We start with an antibody Fv that sits against a STAS domain-containing protein from Shewanella, lying across the target's strands and its C-terminal tail. Every structure and every effect on binding here is computed by a model, and none is measured.

The target is: MTDQTIKLDSELTIRNIQPIFARLSELLTHDKLLHIDVSQLSRVDTAGAQLLYLFSQTCNARSLKVEWQGGQPELRSNLKSLGIVIPELQSDTQEKML

The starting design is: VH: QVQLQESGPGLVAPSQSLSITCTVSGFSLTKYYVNWVRQPPGKGLEWLGMISYDGDEYYNSALKSRLSISKDNSKSQVFLKMNSLHTDDTARYYCARRVYRFLLYWGQGTTLTVSS VL: DIVLTQSPASLSASVGETVTITCRASGNIYVYLAWYQQKQGKSPQLLVYYTEDLLDGVPSRFSGSGSGTQYSLKINSLQPDDFGSYYCQHRESGLITFGGGTKLEIK

Co-folded model of the target and the binder:
Amino acid sequence: MTDQTIKLDSELTIRNIQPIFARLSELLTHDKLLHIDVSQLSRVDTAGAQLLYLFSQTCNARSLKVEWQGGQPELRSNLKSLGIVIPELQSDTQEKML
Amino acid sequence: QVQLQESGPGLVAPSQSLSITCTVSGFSLTKYYVNWVRQPPGKGLEWLGMISYDGDEYYNSALKSRLSISKDNSKSQVFLKMNSLHTDDTARYYCARRVYRFLLYWGQGTTLTVSS
Amino acid sequence: DIVLTQSPASLSASVGETVTITCRASGNIYVYLAWYQQKQGKSPQLLVYYTEDLLDGVPSRFSGSGSGTQYSLKINSLQPDDFGSYYCQHRESGLITFGGGTKLEIK
């Protein structure tokens, strides 16, 4: 299986959102397995949370294949406090790609 | 080579307890989930539960009160225990390694017969 | 929880025929459906994942399709080796759900 991978650093906020938005938007133009590694991501503001939510919703609407890796308890708590639920991040799993 | 192999008692009396061992090789239990699935004779597949790389346990809600999954990372073994056995628990029991949402690697299974 | 309903429960067909097996989900499962084949006396084997992706080594006469709540596995030009049982599968929130299975008998 061929896939495309993006790994986020420790922060996703208004200060760094533009290049990450561009990378995620480019991934939406492909019909390949998307692997989103958020294992190092711990700090997210409202803009970052909305970007992840929009990306997840867009992938589902287009039937894109997305597997998320990681999701620290702090990240999941921060998203929840902002009113954002990303179903894929509710599972606490880290597994290799096919 | 990723391999999983189940071993168990074969025959158990009703009301007793079951313990089945899944021995794995070719991967680390600190990196992957292992799932348990059973299949009664002539019937379909039933997911029983799984254990995460961190040891979190997930169970089929219909069977949760009777099931226990544990592991020993250093021995590369995963254990399934089931209490209060009924004849309806007669089945072939499999362990399988999940890759994302799918069960790619399966053991060959071990048959449990619950009979007096 | 998502419930998967397979139809038909059993099916007989001749070598060379084309058959379609159906899996209906109780809610939207998007692309996240898999199909397994189980031959008599053997362990299940993954055939199709992400609705339509064939695992390496699976013959191209197998094809998966579907979206939303309706999914199908199609087998073109049935071979004697294709008989057995077929299961659809989904995973949600740490839970794995199988369909009830379809037994394919070749005449």
């Amino acid at each position: 299986m061929t896939d495309q991978t993006i790994k986020l650093d420790s922060e996703l906020t208004i200060r760094n959102i533009q290049p990450i938005f561009a990378r995620l938007s480019e991934l939406l133009t492909h019909d390949k397995l998307l692997h989103i590694d958020v294992s190092q991501l711990s700090r997210v503001d409202t803009a970052g949370a909305q970007l992840l939510y929009l990306f997840s919703q867009t992938c589902n609407a287009r039937s894109l294949k997305v597997e998320w890796q990681g999701g620290q308890p702090e990240l999941r708590s921060n998203l929840k406090s902002l009113g954002i639920v990303i179903p894929e991040l509710q599972s606490d799993t880290q597994e290799k790609m096919l | 080579q990723v391999q999983l192999q189940e071993s168990g008692p074969g025959l158990v009396a009703p009301s007793q307890s079951l313990s089945i061992t899944c021995t794995v090789s070719g991967f680390s239990l600190t990196k992957y989930y292992v799932n348990w699935v059973r299949q009664p004779p002539g019937k379909g597949l039933e997911w029983l539960g799984m254990i995460s790389y961190d040891g979190d346990e997930y169970y089929n809600s219909a069977l949760k009160s009777r099931l226990s999954i544990s592991k020993d990372n250093s021995k590369s073994q995963v254990f399934l225990k089931m209490n209060s056995l009924h004849t309806d628990d007669t089945a072939r029991y499999y362990c399988a390694r999940r890759v994302y949402r799918f069960l790619l690697y399966w053991g060959q299974g071990t048959t449990l017969t619950v009979s007096s | 929880d998502i419930v998967l309903t397979q139809s038909p429960a059993s099916l007989s067909a001749s070598v060379g025929e084309t058959v379609t097996i159906t899996c209906r989900a109780s809610g939207n499962i998007y692309v996240y459906l898999a199909w397994y084949q189980q031959k008599q006396g053997k362990s299940p084997q993954l055939l199709v994942y992400y609705t339509e992706d064939l695992l390496d080594g699976v013959p191209s006469r197998f094809s998966g399709s579907g979206s939303g709540t309706q999914y199908s596995l199609k087998i073109n030009s049935l071979q004697p080796d294709d008989f057995g049982s077929y299961y659809c599968q989904h995973r949600e929130s740490g839970l794995i759900t199988f369909g009830g299975g379809t037994k394919l008998e070749i005449k």

We number each chain sequentially, without an antibody numbering scheme. On the strands, heavy-chain Y100 rests on target H35 and E67, and heavy-chain R101 forms a salt bridge with that glutamate. Light-chain Y50 lies over target L33 and K65, while light-chain Y32 hydrogen-bonds to the backbone of target V66. Along the tail, heavy-chain Y33, Y53 and R98 meet target T93 to E95. This design is our running best as we begin.

If we introduce light-chain V31→I + Y32→R, what we see is looser predicted binding. The valine rested on target K65 and the tyrosine bonded to the neighboring backbone. The model cannot place the variant reliably, so we can only suspect that losing this fit matters.

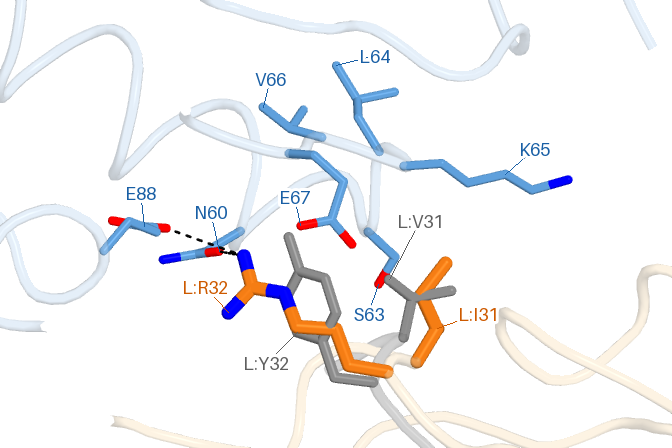
Light-chain V31→I + Y32→R near target K65 and V66, with old side chains gray, new ones orange and target residues blue. These views use one predicted model apiece and draw its polar contacts as dashes; a bond that most other predictions lack is treated as absent in the text.

From what the model says, heavy-chain R101→G + light-chain Y50→S likely diminishes binding sharply. Both original side chains bonded to target E67, and the tyrosine also covered target M1, L33 and K65. No dependable pose emerges, but glycine and serine are presumably too small to do those jobs.

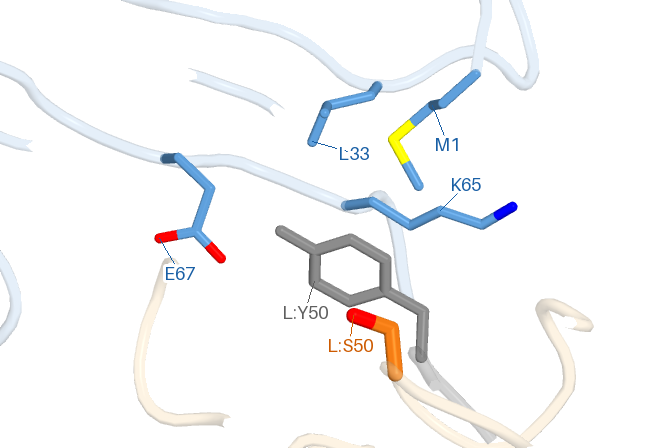
Light-chain Y50→S, laid onto the earlier pose, with target M1, L33, K65 and E67.

It seems from the prediction that the heavy-chain Y53→R + F102→Y variant binds about as strongly as the running best. The pose shifts, and the arginine gives up the tyrosine's packing on target T93 and Q94. Position 102 makes no lasting contact either way. That packing looks dispensable, but with no gain we keep the starting design.

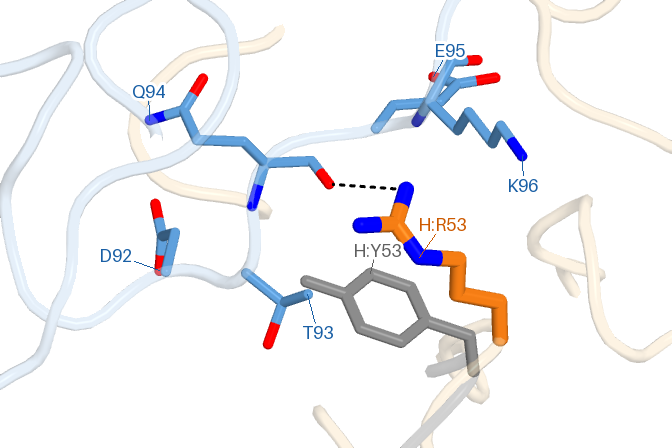
Heavy-chain Y53→R beside target D92 to K96.

Under heavy-chain Y53→H + Y100→V, the computed affinity moves downward, and the pose is uncertain. Heavy-chain Y100 had hydrogen-bonded to target H35 and spanned target E67 and M97, a reach valine lacks. Since the previous round tolerated a change at 53, position 100 is the likelier cause.

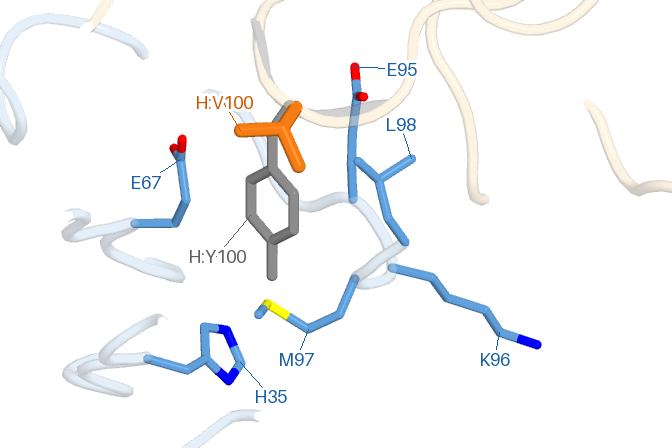
Heavy-chain Y100→V, laid onto the earlier pose, with target H35, E67 and M97.

Now heavy-chain Y32→F + light-chain S93→G: predicted binding improves over the running best. The tyrosine only grazed target K96, whereas phenylalanine settles against target E95. Glycine brushes target P87 and S91, where serine had no stable contact, and heavy-chain R101 adds a salt bridge to target E88. Trimming both side chains may let the tail come closer. We carry both mutations forward.

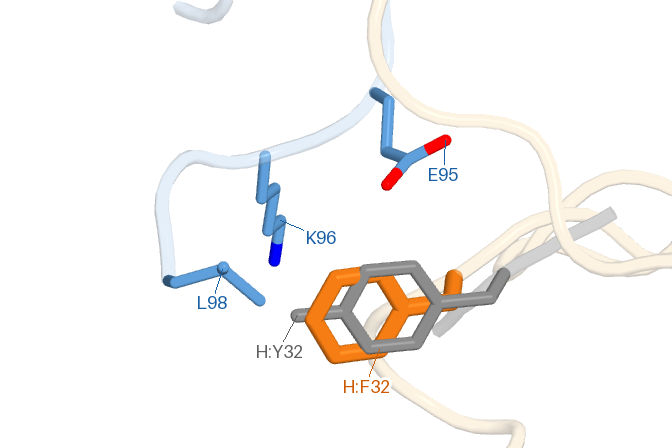
Heavy-chain Y32→F with target E95, K96 and L98.

If the binder takes on heavy-chain Y33→N + light-chain R91→K, the model expects its engagement with the target to be enhanced. The tyrosine lay across target D92, T93 and E95; the smaller asparagine concentrates on D92, packing and hydrogen-bonding there. The lysine loses arginine's faint touch on that aspartate. Elsewhere, heavy-chain D56 gains a salt bridge to target R76, and heavy-chain F32 and Y53 find new packing, so the benefit may be indirect. This becomes the running best.

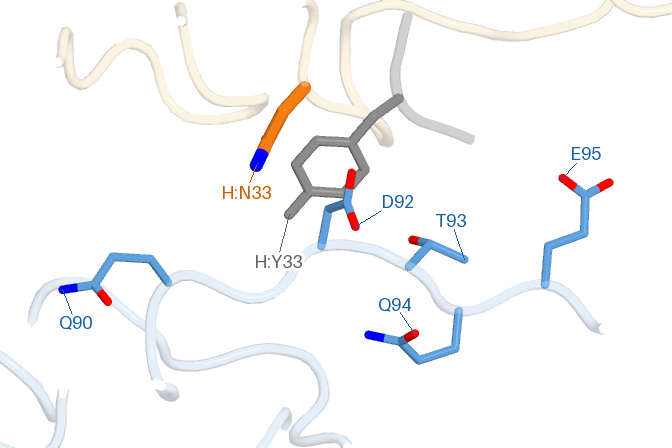
Heavy-chain Y33→N with target D92, T93 and E95.

If we introduce heavy-chain R98→Q + light-chain Y32→R, we see much looser predicted binding. Glutamine trades a salt bridge with target D92 for a backbone hydrogen bond. The new arginine reaches target N60 and E88 but abandons the tyrosine's bonds to the backbone of target L64 and V66. The pose shifts, and the new contacts apparently fail to repay the losses.

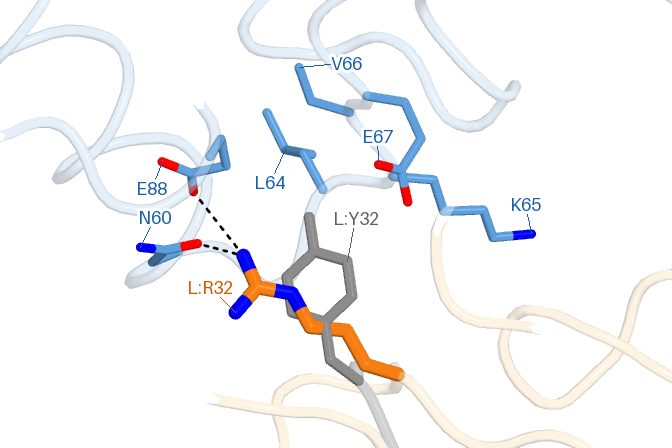
Light-chain Y32→R with target N60, L64, V66 and E88.

According to the model, light-chain Y30→Q + D56→V likely diminishes binding a great deal. These residues rested on target N60 and L98, respectively. Without a trustworthy pose, the contacts do not explain so large a drop.

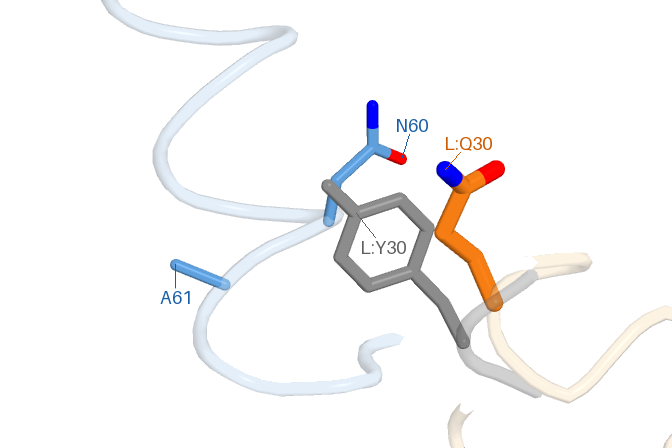
Light-chain Y30→Q beside target N60 and A61.

The light-chain Y32→N + Y50→G + D53→Q variant seems, in the model, to bind far less strongly than the running best, and has no settled pose. The original trio held the target's L64-to-E67 stretch through hydrogen bonds, ring packing and a salt bridge to K65. Removing two rings and a charge plausibly dismantles that grip.

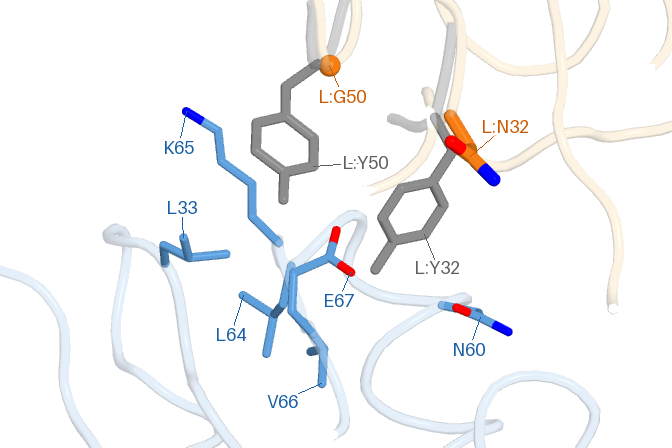
Light-chain Y32→N + Y50→G, laid onto the earlier pose, with target L33 and L64 to E67.

Under heavy-chain F32→H + light-chain Y32→R, predicted affinity moves steeply downward. Histidine rests on target E95 where phenylalanine now rested on target T93. Arginine again turns to target N60 and E88, leaving the strand backbone. It has now accompanied a loss with three different partners, which suggests that its salt bridge is a poor substitute for the tyrosine.

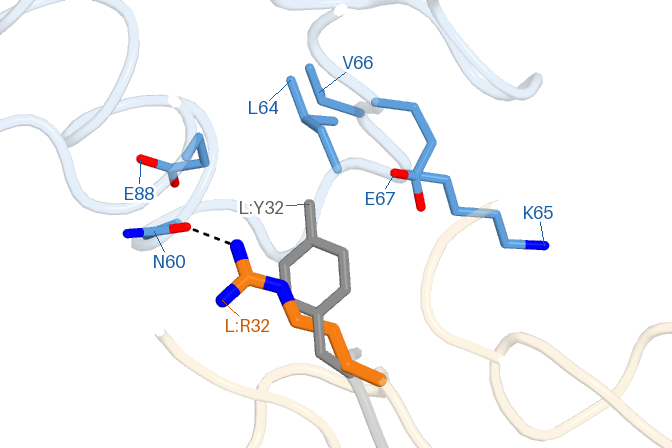
Light-chain Y32→R with target N60, L64, V66 and E88.

Next, heavy-chain Y100→K + light-chain Y30→H: computed binding deteriorates greatly versus the running best. Heavy-chain Y100 sat among target L33, H35, E67 and the tail; lysine keeps only E67, and the pose shifts. Histidine retains target N60 and adds a bond to its backbone. That points toward position 100, where a flexible, charged chain probably cannot replace a broad ring.

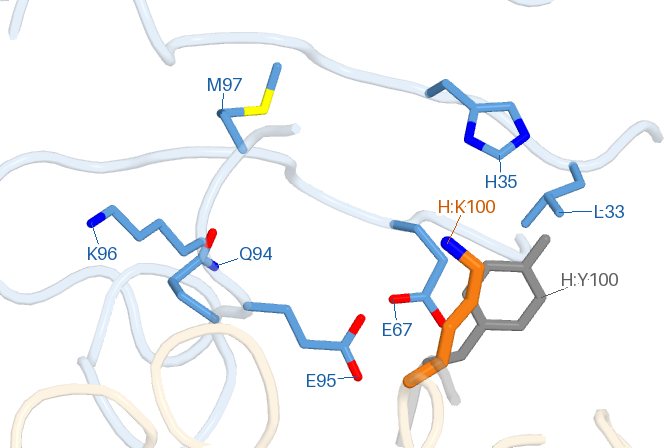
Heavy-chain Y100→K with target L33, H35, E67 and M97.

If the binder takes on heavy-chain K31→Y + light-chain D56→Q, its engagement is predicted to be impaired. The lysine's backbone bonded to target T93, while tyrosine merely skims target E95. Glutamine loses aspartate's contact with target L98. Even backbone bonds can depend on a side chain, perhaps through how the loop sits.

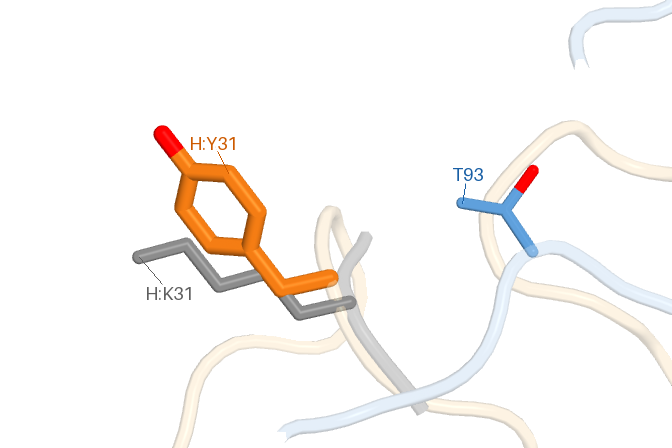
Heavy-chain K31→Y beside target T93.

If we introduce heavy-chain Y53→N + light-chain E92→R + G94→Y, we see tighter predicted binding. Asparagine keeps the packing on target D92 and adds a hydrogen bond to target S91. The new tyrosine lies against target Q90, which glycine scarcely reached, and arginine grazes target E88, perhaps suiting the acidic tail better than glutamate did. Heavy-chain R98 and light-chain K91 also gain bonds to target Q90, although the salt bridge to target R76 goes. We cannot divide the credit, and all three mutations join the running best.

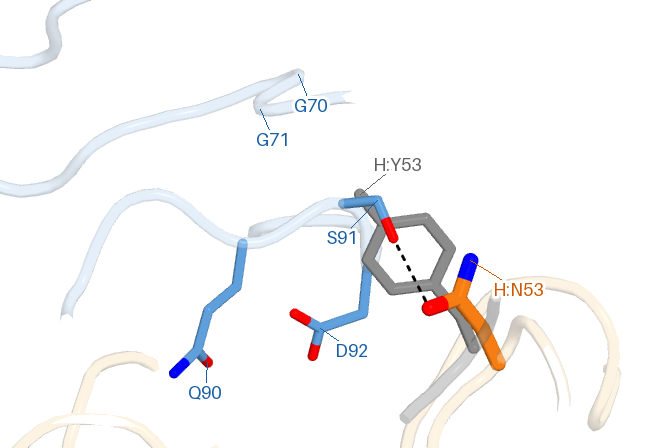
Heavy-chain Y53→N with target Q90, S91 and D92.

From what the model says, heavy-chain Y100→L + light-chain Y30→E + Y32→L likely diminishes binding severely. The variant cannot be confidently placed. Leucine is hydrophobic, but it lacks the flat ring and the hydroxyl of the tyrosines that bonded to the target backbone at M97, L64 and V66. The ring against target N60 goes too.

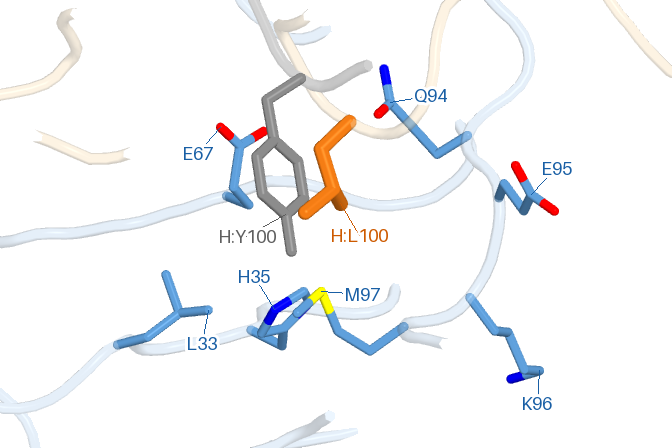
Heavy-chain Y100→L with target L33, H35, E67 and M97.

It seems that the light-chain Y32→S + Y49→F variant binds far less strongly than the running best, by a prediction that yields no firm pose. Phenylalanine could in principle preserve the packing on target M97. Serine keeps a hydroxyl, but is probably too short to reach the backbone of target L64 and V66.

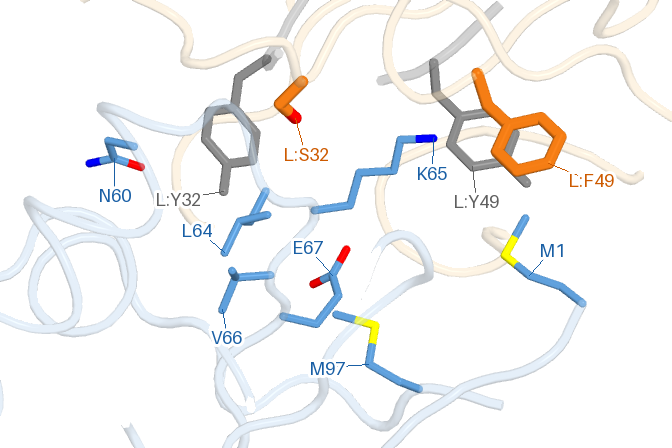
Light-chain Y32→S + Y49→F with target L64, V66 and M97.

Under heavy-chain D54→I + light-chain G93→F, the modelled affinity moves downward. Isoleucine exchanges a hydrogen bond to target S91 for contact with target P73. Phenylalanine packs on target V85 and P87 and keeps glycine's backbone bond to target Q90, but loses the one to target E88. Here, added hydrophobic contact does not appear to make up for lost hydrogen bonds.

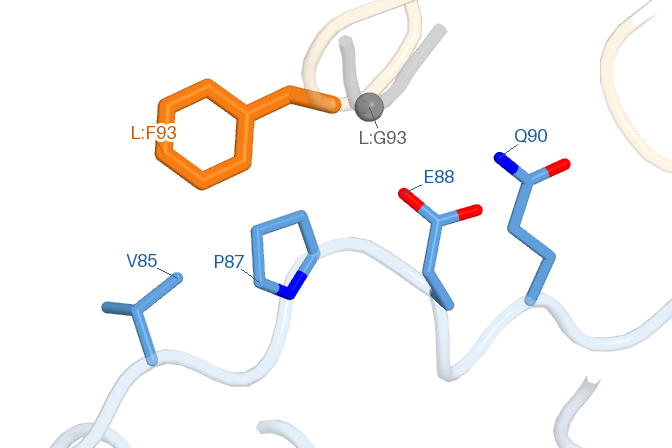
Light-chain G93→F with target V85, P87, E88 and Q90.

Now heavy-chain D54→Y + light-chain I29→V + Y94→G: predicted binding deteriorates versus the running best. Position 54 again leaves target S91 for P73, and glycine gives up the packing on target Q90. Position 29 has no stable contact in either form. The salt bridge to target R76 returns, but heavy-chain N53 and R98 lose their bonds to target S91 and Q90, suggesting that these polar contacts support one another.

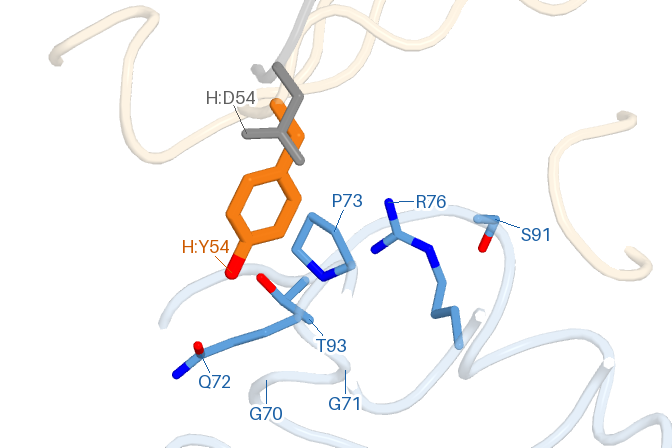
Heavy-chain D54→Y with target P73, R76 and S91.

So the best design overall carries heavy-chain Y32→F + Y33→N + Y53→N and light-chain R91→K + E92→R + S93→G + G94→Y. It is predicted to bind far better than the start, with a confidently modelled interface.

Its sequence is: VH: QVQLQESGPGLVAPSQSLSITCTVSGFSLTKFNVNWVRQPPGKGLEWLGMISNDGDEYYNSALKSRLSISKDNSKSQVFLKMNSLHTDDTARYYCARRVYRFLLYWGQGTTLTVSS VL: DIVLTQSPASLSASVGETVTITCRASGNIYVYLAWYQQKQGKSPQLLVYYTEDLLDGVPSRFSGSGSGTQYSLKINSLQPDDFGSYYCQHKRGYLITFGGGTKLEIK

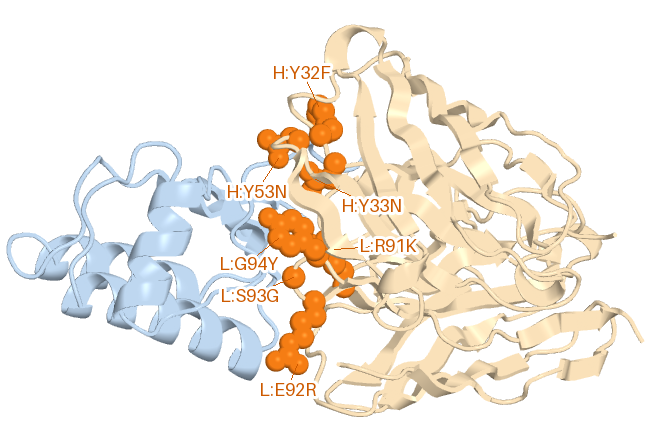
The final complex, with the target pale blue, the binder pale orange and the side chains that differ from the start as orange spheres.

What does this target want? Our mutations always came in groups, so each single assignment is an inference. On the strands, the predictions favor tyrosines: heavy-chain Y100 between target H35 and M97, light-chain Y32 at the backbone of target L64 and V66, and light-chain Y50 over target L33, K65 and E67. Opposite charges flank them, with heavy-chain R101 at target E67 and light-chain D53 at target K65.

Along the tail, the predictions favor compact polar residues, namely heavy-chain N33, N53 and D54 around target S91 and D92. Heavy-chain R97 and R98 and light-chain K91 answer the acidic target E95, D92 and E88. Light-chain G93 offers its backbone for hydrogen bonds, while heavy-chain F32 and light-chain Y94 supply rings to pack against.

They disfavor swapping the strand-facing tyrosines for small, aliphatic or charged residues, stripping the arginines from heavy-chain 98 and 101, and putting bulky hydrophobic side chains where the tail's hydrogen bonds form.